Nanobody variants against adenylate kinase

Target, adenylate kinase from Pentapetalae: MFTCLLIGGPGSGKGTQCAKIVETFGHVHLSAGELLRRELISNSECAAMILNTIKEGKIVPSEVTVKLIQKEMESIDNHKFLIDGFPRNEENRKAFEKIIRADPDVVLFFDCPEEEMVKRVLNRNEGRVDDNKETVKKRLEVFYASHLPVINYYSQKGKLYKIEAVGTEDEIFERVRPVFAAFEV

Starting nanobody, numbered sequentially like the target: EVQLVESGGGLVQAGGSLRLSCAASGFNVSLYTMDWYRQAPGKQRVVVASISKDDKPDYSNSVKGRFTISRDNAKNTVYLQMNSLKPEDTAVYYCAADEDEDFGRIHIYWGQGTQVTVSS

The predicted pose of the binder on its target:
Amino acid sequence: MFTCLLIGGPGSGKGTQCAKIVETFGHVHLSAGELLRRELISNSECAAMILNTIKEGKIVPSEVTVKLIQKEMESIDNHKFLIDGFPRNEENRKAFEKIIRADPDVVLFFDCPEEEMVKRVLNRNEGRVDDNKETVKKRLEVFYASHLPVINYYSQKGKLYKIEAVGTEDEIFERVRPVFAAFEV
Amino acid sequence: EVQLVESGGGLVQAGGSLRLSCAASGFNVSLYTMDWYRQAPGKQRVVVASISKDDKPDYSNSVKGRFTISRDNAKNTVYLQMNSLKPEDTAVYYCAADEDEDFGRIHIYWGQGTQVTVSS
């Protein structure tokens, strides 16, 4: 089993690079958000709890999300996983390690200057709620506050690969490619 | 200001049809996953239909084959065509927009709801 975690703020280009990794290396893309949405529409026992949590403005418990990820991983024959939208904080990281009982093989961090991320997000705002410079900067502040401890944790474990997310999509991908080549994808 | 305004609810006999509309303002429906939820008396609110940003619809088992969700981006409006209605479909129906840029930001913007009553 191979597991890569993707970390990148809004406007970092993480989604584009994820698609290129899938196309090039054939990894299975697991989106935490999509798994939660699938659970909601299935009207399972878990769906009621998830919906009530969201309605109360609370974050879905990390264990719920990790169990959905685990269930999906167990259902798929191709065990080369690329996990998107998770982890977002220390509680997510701890739950992942506790439930999956393994460290990820790779944690990719798409490191992009704040000014470039703001520019990219604003250039894409075509009617999104509160897409202005101040709102985008606040979202970036929240991103770093929640993700930095996770980034530091995996850096200290030698699992973090920091990708300079500046340049064209292809230039950035050429920095990504060697990371996956090292694991005989 | 984000607003979602549902309309088209009402009283209908079993076997009948209704079309619900959800007019959105303050954001572009094309950029969001749009959902229809319902809440029957004494029950929890549940998702019955969803349409992704890529226009892929999904339905709960209880409405699959009878309900159709659609989106008109030019009118910034989402629809729910409800056919072969049953008394069990009696509920307040809510339009919702999911703001999910990444996993941990699942924010749902809700409409006020429209009542659908299906008489036997």
């Amino acid at each position: 089993m191979f597991t890569c975690l993707l970390i990148g703020g809004p406007g970092s280009g993480k989604g584009t690079q994820c698609a290129k990794i899938v196309e090039t290396f054939g990894h299975v893309h697991l989106s935490a958000g999509e798994l939660l949405r699938r659970e909601l529409i299935s009207n399972s026992e878990c769906a009621a709890m998830i919906l009530n949590t969201i309605k109360e403005g609370k974050i879905v418990p990390s264990e719920v999300t990790v169990k959905l990820i685990q269930k999906e991983m167990e259902s798929i024959d191709n065990h080369k996983f690329l996990i998107d939208g998770f982890p977002r904080n220390e509680e997510n990281r701890k739950a992942f390690e506790k439930i999956i009982r393994a460290d990820p093989d790779v944690v990719l961090f798409f490191d992009c200057p704040e000014e470039e991320m703001v520019k990219r997000v604003l250039n894409r705002n075509e009617g999104r709620v509160d897409d202005n410079k101040e709102t985008v900067k606040k979202r970036l502040e929240v991103f770093y506050a929640s993700h930095l401890p996770v980034i530091n944790y995996y850096s200290q474990k030698g699992k973090l690969y920091k990708i300079e997310a500046v340049g064209t999509e292809d230039e950035i991908f050429e920095r990504v490619r060697p990371v996956f080549a090292a694991f005989e994808v | 200001e984000v607003q979602l305004v549902e309309s088209g609810g009402g009283l209908v006999q079993a076997g009948g049809s209704l079309r619900l509309s959800c007019a959105a303002s303050g954001f572009n429906v094309s950029l969001y996953t749009m959902d229809w939820y319902r809440q029957a008396p004494g029950k929890q609110r549940v998702v019955v239909a969803s349409i992704s940003k890529d226009d892929k619809p999904d339905y709960s088992n209880s409405v699959k084959g009878r309900f159709t969700i659609s989106r008109d981006n030019a009118k910034n409006t989402v629809y729910l065509q409800m056919n072969s209605l049953k008394p069990e479909d009696t509920a307040v129906y809510y339009c919702a927009a999911d703001e999910d840029e990444d996993f941990g930001r699942i924010h749902i913007y809700w409409g006020q709801g429209t009542q659908v009553t299906v008489s036997s």

All structures and outcomes here are computed predictions, not laboratory measurements.

1. The first candidate changes binder Asp98 to Pro in CDR3, where the aspartate forms a salt bridge with target Arg37. The result is a predicted loss, so the starting design remains the reference. No reliable binding arrangement emerges. Proline removes the charge and restricts the backbone, which may distort the base of the loop.

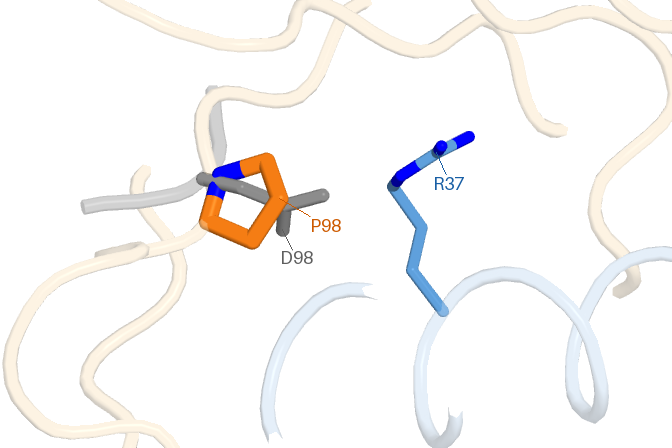
Asp98 to Pro near target Arg37, with the old side chain gray, the new one orange and target residues blue. Here and below, any dashes link polar atoms that lie close in one sampled model; the text goes by what most predictions agree on, which may be fewer bonds.

2. The same binder residue, paired with target Arg37, takes another change, Asp98 to Glu. The prediction is about level, and the reference stays. Glutamate keeps the salt bridge, which probably explains the tolerance, although binder Asp102 and Phe103 lose some packing.

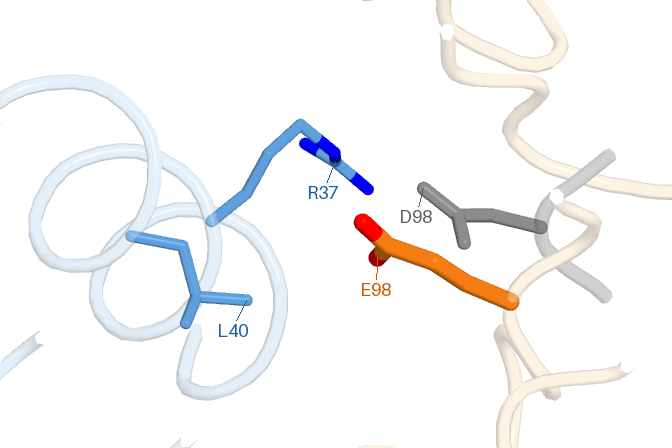
Asp98 to Glu, with target Arg37 and Leu40.

3. Binder Asp102 to Tyr replaces a CDR3 residue that meets target Arg88 through a salt bridge, a backbone hydrogen bond and packing. Neither gain nor loss is predicted, and the change is not kept. The binder shifts, the tyrosine rests against target Pro10, and binder Phe103 loses part of its packing. The new fit may offset what is given up.

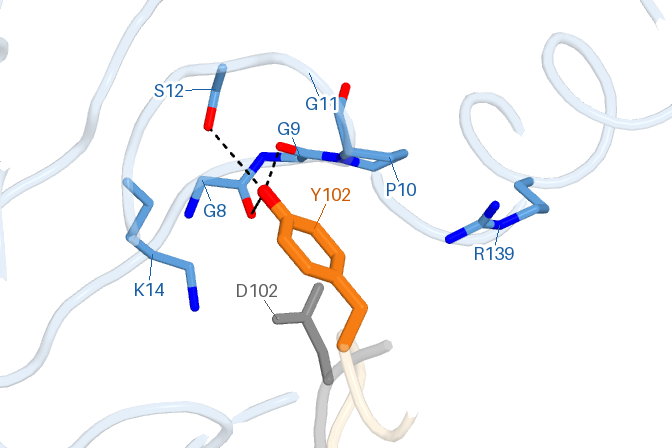
Asp102 to Tyr, with target Pro10, its loop neighbours and Arg139.

4. Binder Asp100 to His alters a CDR3 residue with no consistent target contact. A predicted loss follows, and aspartate stays. The binder can no longer be placed with confidence, which the contacts do not explain.

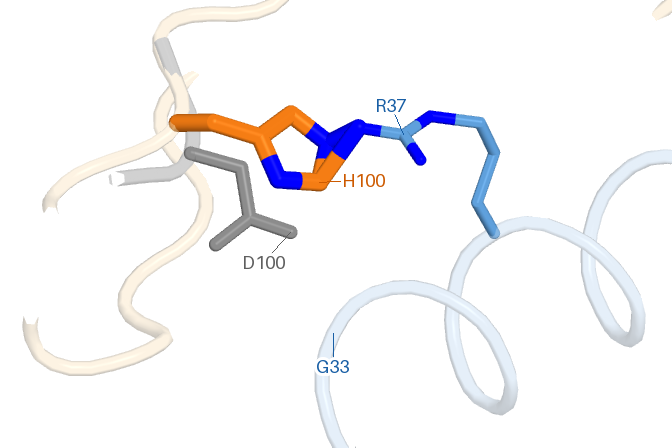
Asp100 to His, with target Gly33 and Arg37.

5. Binder Phe103 to Thr removes a CDR3 ring that lies against target Ala32, Leu36, Thr65, Gly85, Phe86 and Arg88. This is a predicted gain, and the candidate becomes the reference. Threonine contacts target Val142 instead, and binder Asp100 takes over the salt bridge to target Arg88 from Asp102. The smaller, polar side chain seems to let the loop settle more favorably, despite the ring's extensive packing.

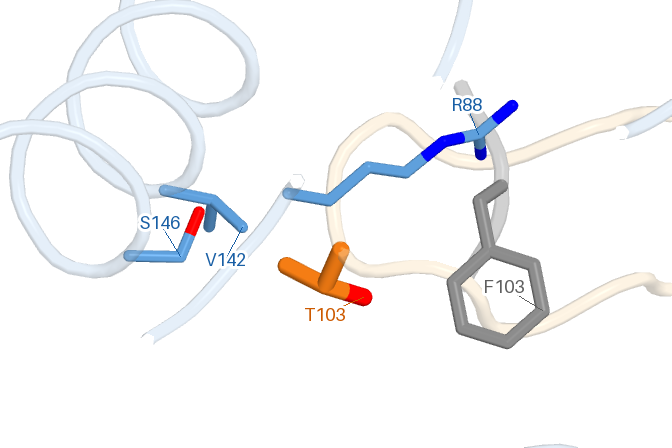
Phe103 to Thr, with the old binder overlaid on the new pose beside target Arg88, Val142 and Ser146.

6. Binder Asp102 to Asn changes a residue that now sits against target Pro10. The predicted loss is large, and the reference holds. No dependable complex is modelled. Asparagine is similar in size but neutral, so charge may matter in this loop arrangement, although uncharged tyrosine is tolerated alongside binder Phe103.

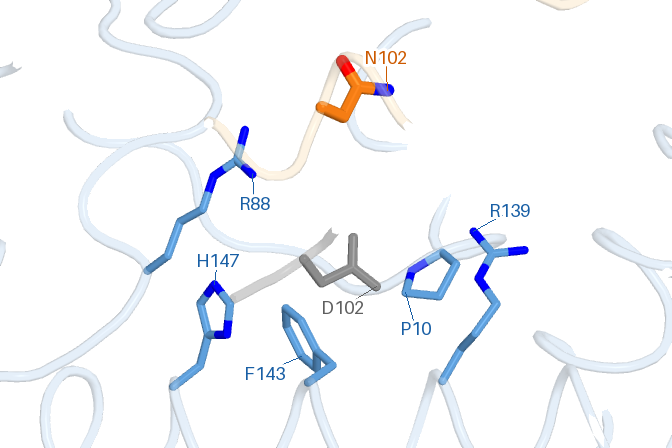
Asp102 to Asn, overlaid on the earlier design's pose, with target residues including Pro10, Arg88 and Arg139.

7. Binder Gly104 to Trp adds a bulky ring where CDR3 only grazes target Ile59 and Arg88. The candidate shows a predicted loss and is dropped. Tryptophan packs against both residues, but binder Asp100 and Glu101 lose their bonds to target Arg88, and binder Thr103 leaves target Val142. The ring probably crowds its neighbours out of place.

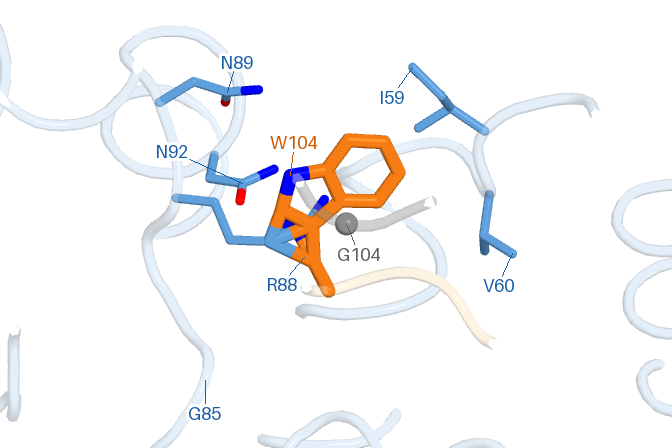
Gly104 to Trp, with target Ile59, Arg88 and nearby residues.

8. In CDR2, binder Asp58 to Ser shortens a side chain resting on target Ile41. It brings a predicted loss and is not kept. Serine hardly reaches the isoleucine, suggesting that packing here is useful.

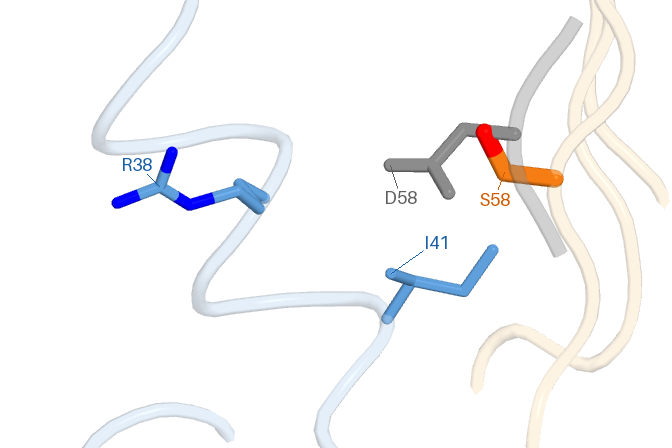
Asp58 to Ser, with target Arg38 and Ile41.

9. Binder Asp58 to Leu puts a hydrophobic side chain at that same contact with target Ile41. A predicted gain makes this the new reference. Leucine lies against target Arg37, Arg38 and Ile41, and binder Ser50 gains packing and a hydrogen bond with that Arg37. Covering the isoleucine and the nonpolar stems of the arginines plausibly outweighs two lost links: binder Asp98's salt bridge to target Arg37 and binder Asn28's backbone hydrogen bond to target Gly127.

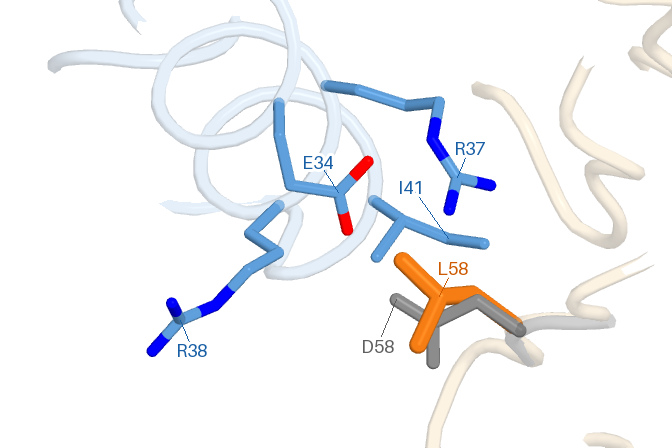
Asp58 to Leu, with target Glu34, Arg37, Arg38 and Ile41.

10. Binder Ser50 to Glu replaces the CDR2 serine that now touches and hydrogen-bonds to target Arg37. The outcome is a predicted loss, so serine stays. Glutamate still touches the arginine but forms neither a hydrogen bond nor a salt bridge, and binder Leu58 loses its contact there. The longer side chain appears to fit poorly, even though binder Tyr32 gains a hydrogen bond to the backbone of target Val129.

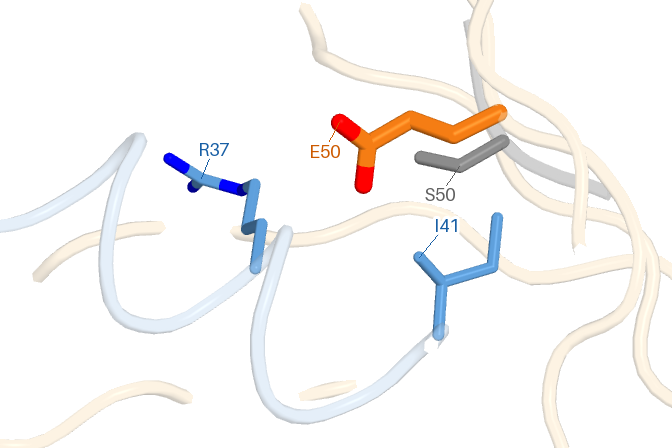
Ser50 to Glu, with target Arg37 and Ile41.

11. In CDR1, binder Phe27 to Ile replaces a ring in marginal contact with target Val129. The reference is retained after a predicted loss. Isoleucine only brushes target Asp130, while binder Ser50 loses packing with target Arg37 and binder Ile106 gains it with target Val60. The ring may support the shape of CDR1, but the contacts give no clear cause.

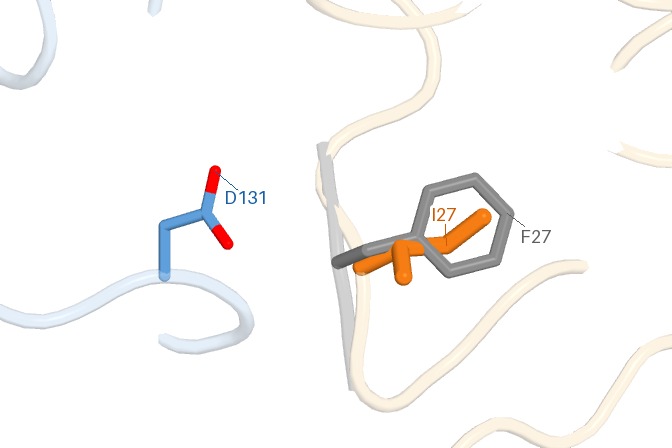
Phe27 to Ile, with the old binder overlaid on the new pose near target Asp131.

12. Binder Leu31 to Gly removes a CDR1 side chain that leans on target Asn125. The change yields a predicted gain and is carried forward. Glycine scarcely meets target Glu126, but binder Gly26 gains a backbone-to-backbone hydrogen bond with target Val129. Less bulk or more flexibility may help the two loops align.

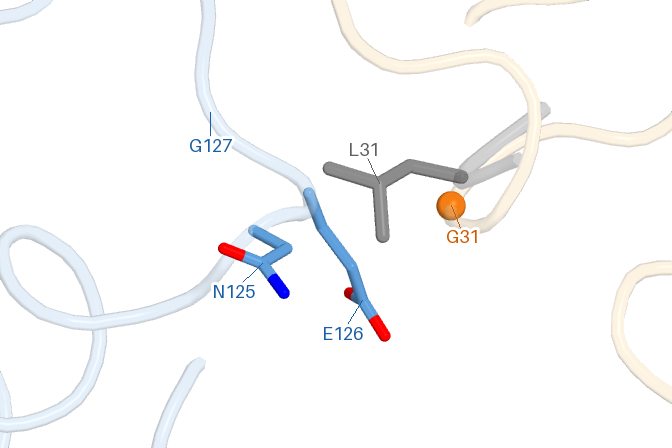
Leu31 to Gly, with target Asn125, Glu126 and Gly127.

13. Binder Asp98 to Leu replaces an aspartate that no longer has a stable target partner. With a predicted gain, this candidate becomes the reference. Leucine has no lasting target contact either, so the contacts do not explain the result. Removing an unpaired charge or improving packing within the binder are possibilities.

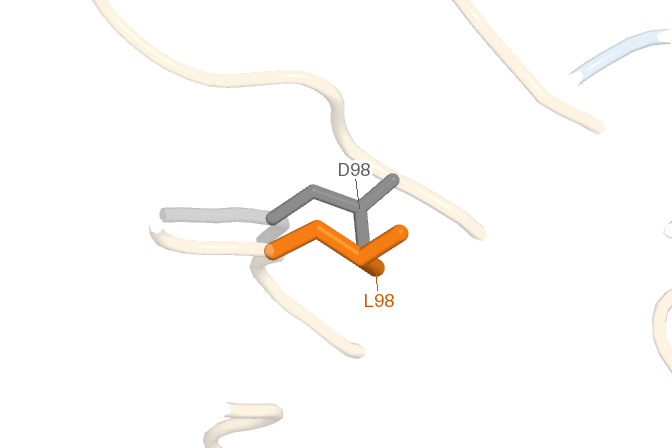
Asp98 to Leu, with no target residue near enough to be drawn.

14. Binder Ile106 to Tyr enlarges a CDR3 side chain that sits on target Ile54. The prediction is essentially unchanged, and isoleucine stays. Tyrosine keeps that contact and adds target Leu36 and Val60, while binder Thr103 gains a backbone hydrogen bond to target Asn89. Isoleucine may already supply the packing that matters.

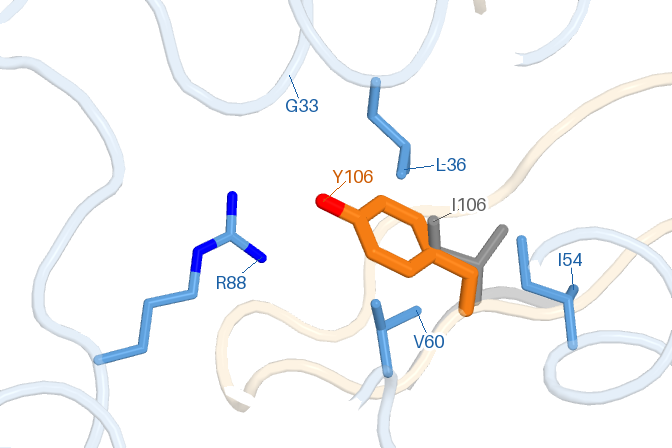
Ile106 to Tyr, with target residues including Leu36, Ile54 and Val60.

15. Binder Thr103 to Asn changes a residue now only loosely touching target Ile59, Arg88, Asn89 and Val142. The candidate comes out about even with the reference and is not adopted. Asparagine packs against target Val142, and binder Asp102 against target Pro10. Another compact polar residue apparently serves equally well.

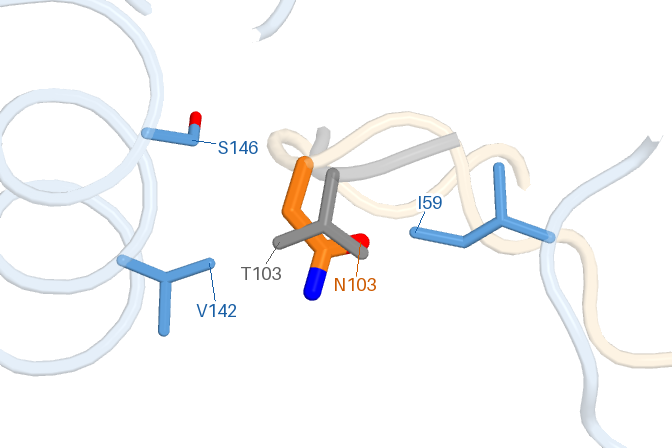
Thr103 to Asn, with target Ile59, Val142 and Ser146.

16. Binder Thr103 to Leu makes the same lightly engaged position larger and nonpolar. A loss is predicted, leaving threonine in place. Leucine contacts target Ser146 and binder Asp102 reaches target Val142, but binder Asn28 loses its hydrogen bond to the backbone of target Asn125. Together with the phenylalanine result, this suggests that hydrophobic bulk here disturbs how the binder sits.

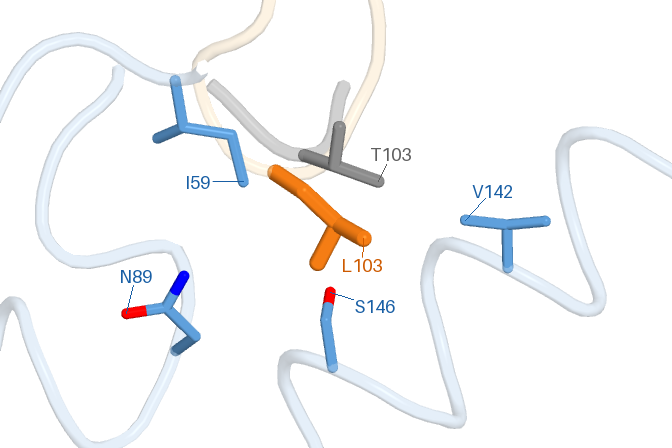
Thr103 to Leu, with target Ile59, Asn89, Val142 and Ser146.

17. Binder Gly26 to Ala adds a methyl group where the CDR1 backbone hydrogen-bonds to that of target Val129. The predicted effect is neutral, and glycine is kept. The bond persists, presumably because it needs no particular side chain and the methyl fits.

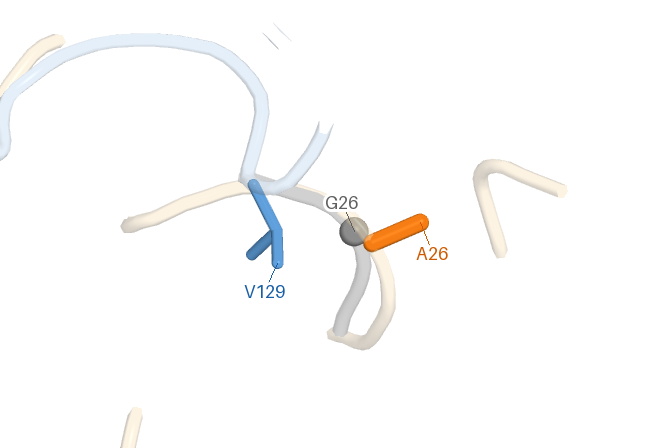
Gly26 to Ala, with target Val129.

18. Binder Ser52 to Asp adds a charge where CDR2 skims target Glu34 and Arg37. No clear predicted gain or loss results, and the reference stands. Aspartate packs against the arginine and forms a salt bridge with it, but also approaches the glutamate, so attraction and repulsion may cancel.

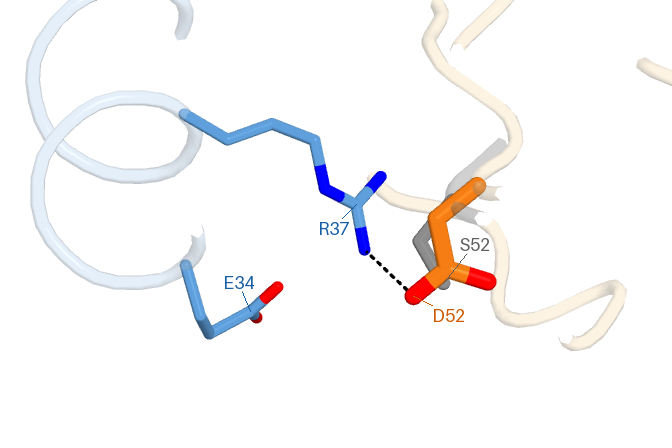
Ser52 to Asp, with target Glu34 and Arg37.

The best design is candidate 13, a large predicted gain over the start with a confidently modelled interface. It carries Leu31 to Gly, Asp58 to Leu, Asp98 to Leu and Phe103 to Thr.

Final sequence: EVQLVESGGGLVQAGGSLRLSCAASGFNVSGYTMDWYRQAPGKQRVVVASISKDDKPLYSNSVKGRFTISRDNAKNTVYLQMNSLKPEDTAVYYCAALEDEDTGRIHIYWGQGTQVTVSS

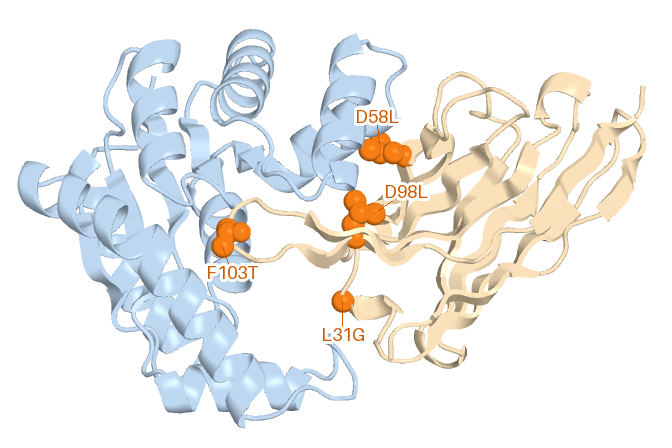
The final complex, with the target pale blue, the binder pale orange and side chains that differ from the start as orange spheres.

Against this target, the predictions favor an acidic CDR3 with compact residues beside the charges. Binder Asp100 and Asp102 pair with target Arg88 and Arg139, followed by threonine or asparagine at 103 and glycine at 104. At the loop's base, leucine is preferred at 98 once the salt bridge there is gone. In CDR1, binder Gly26 and Asn28 hydrogen-bond along the target loop from Asn125 to Val129, with glycine favored over leucine at 31.

In CDR2, the predictions favor hydrophobic Leu58 over target Arg37, Arg38 and Ile41, with small Ser50 hydrogen-bonding to that Arg37. Further modelled packing comes from binder Ile106 and Ile108 on target Ile54, binder Tyr37 on target Leu51, and binder Val47 on target Leu40 and Ile41. Binder changes to avoid, on these predictions, are proline at 98, histidine at 100, asparagine at 102, hydrophobic bulk at 103 or 104, serine at 58, glutamate at 50 and isoleucine at 27.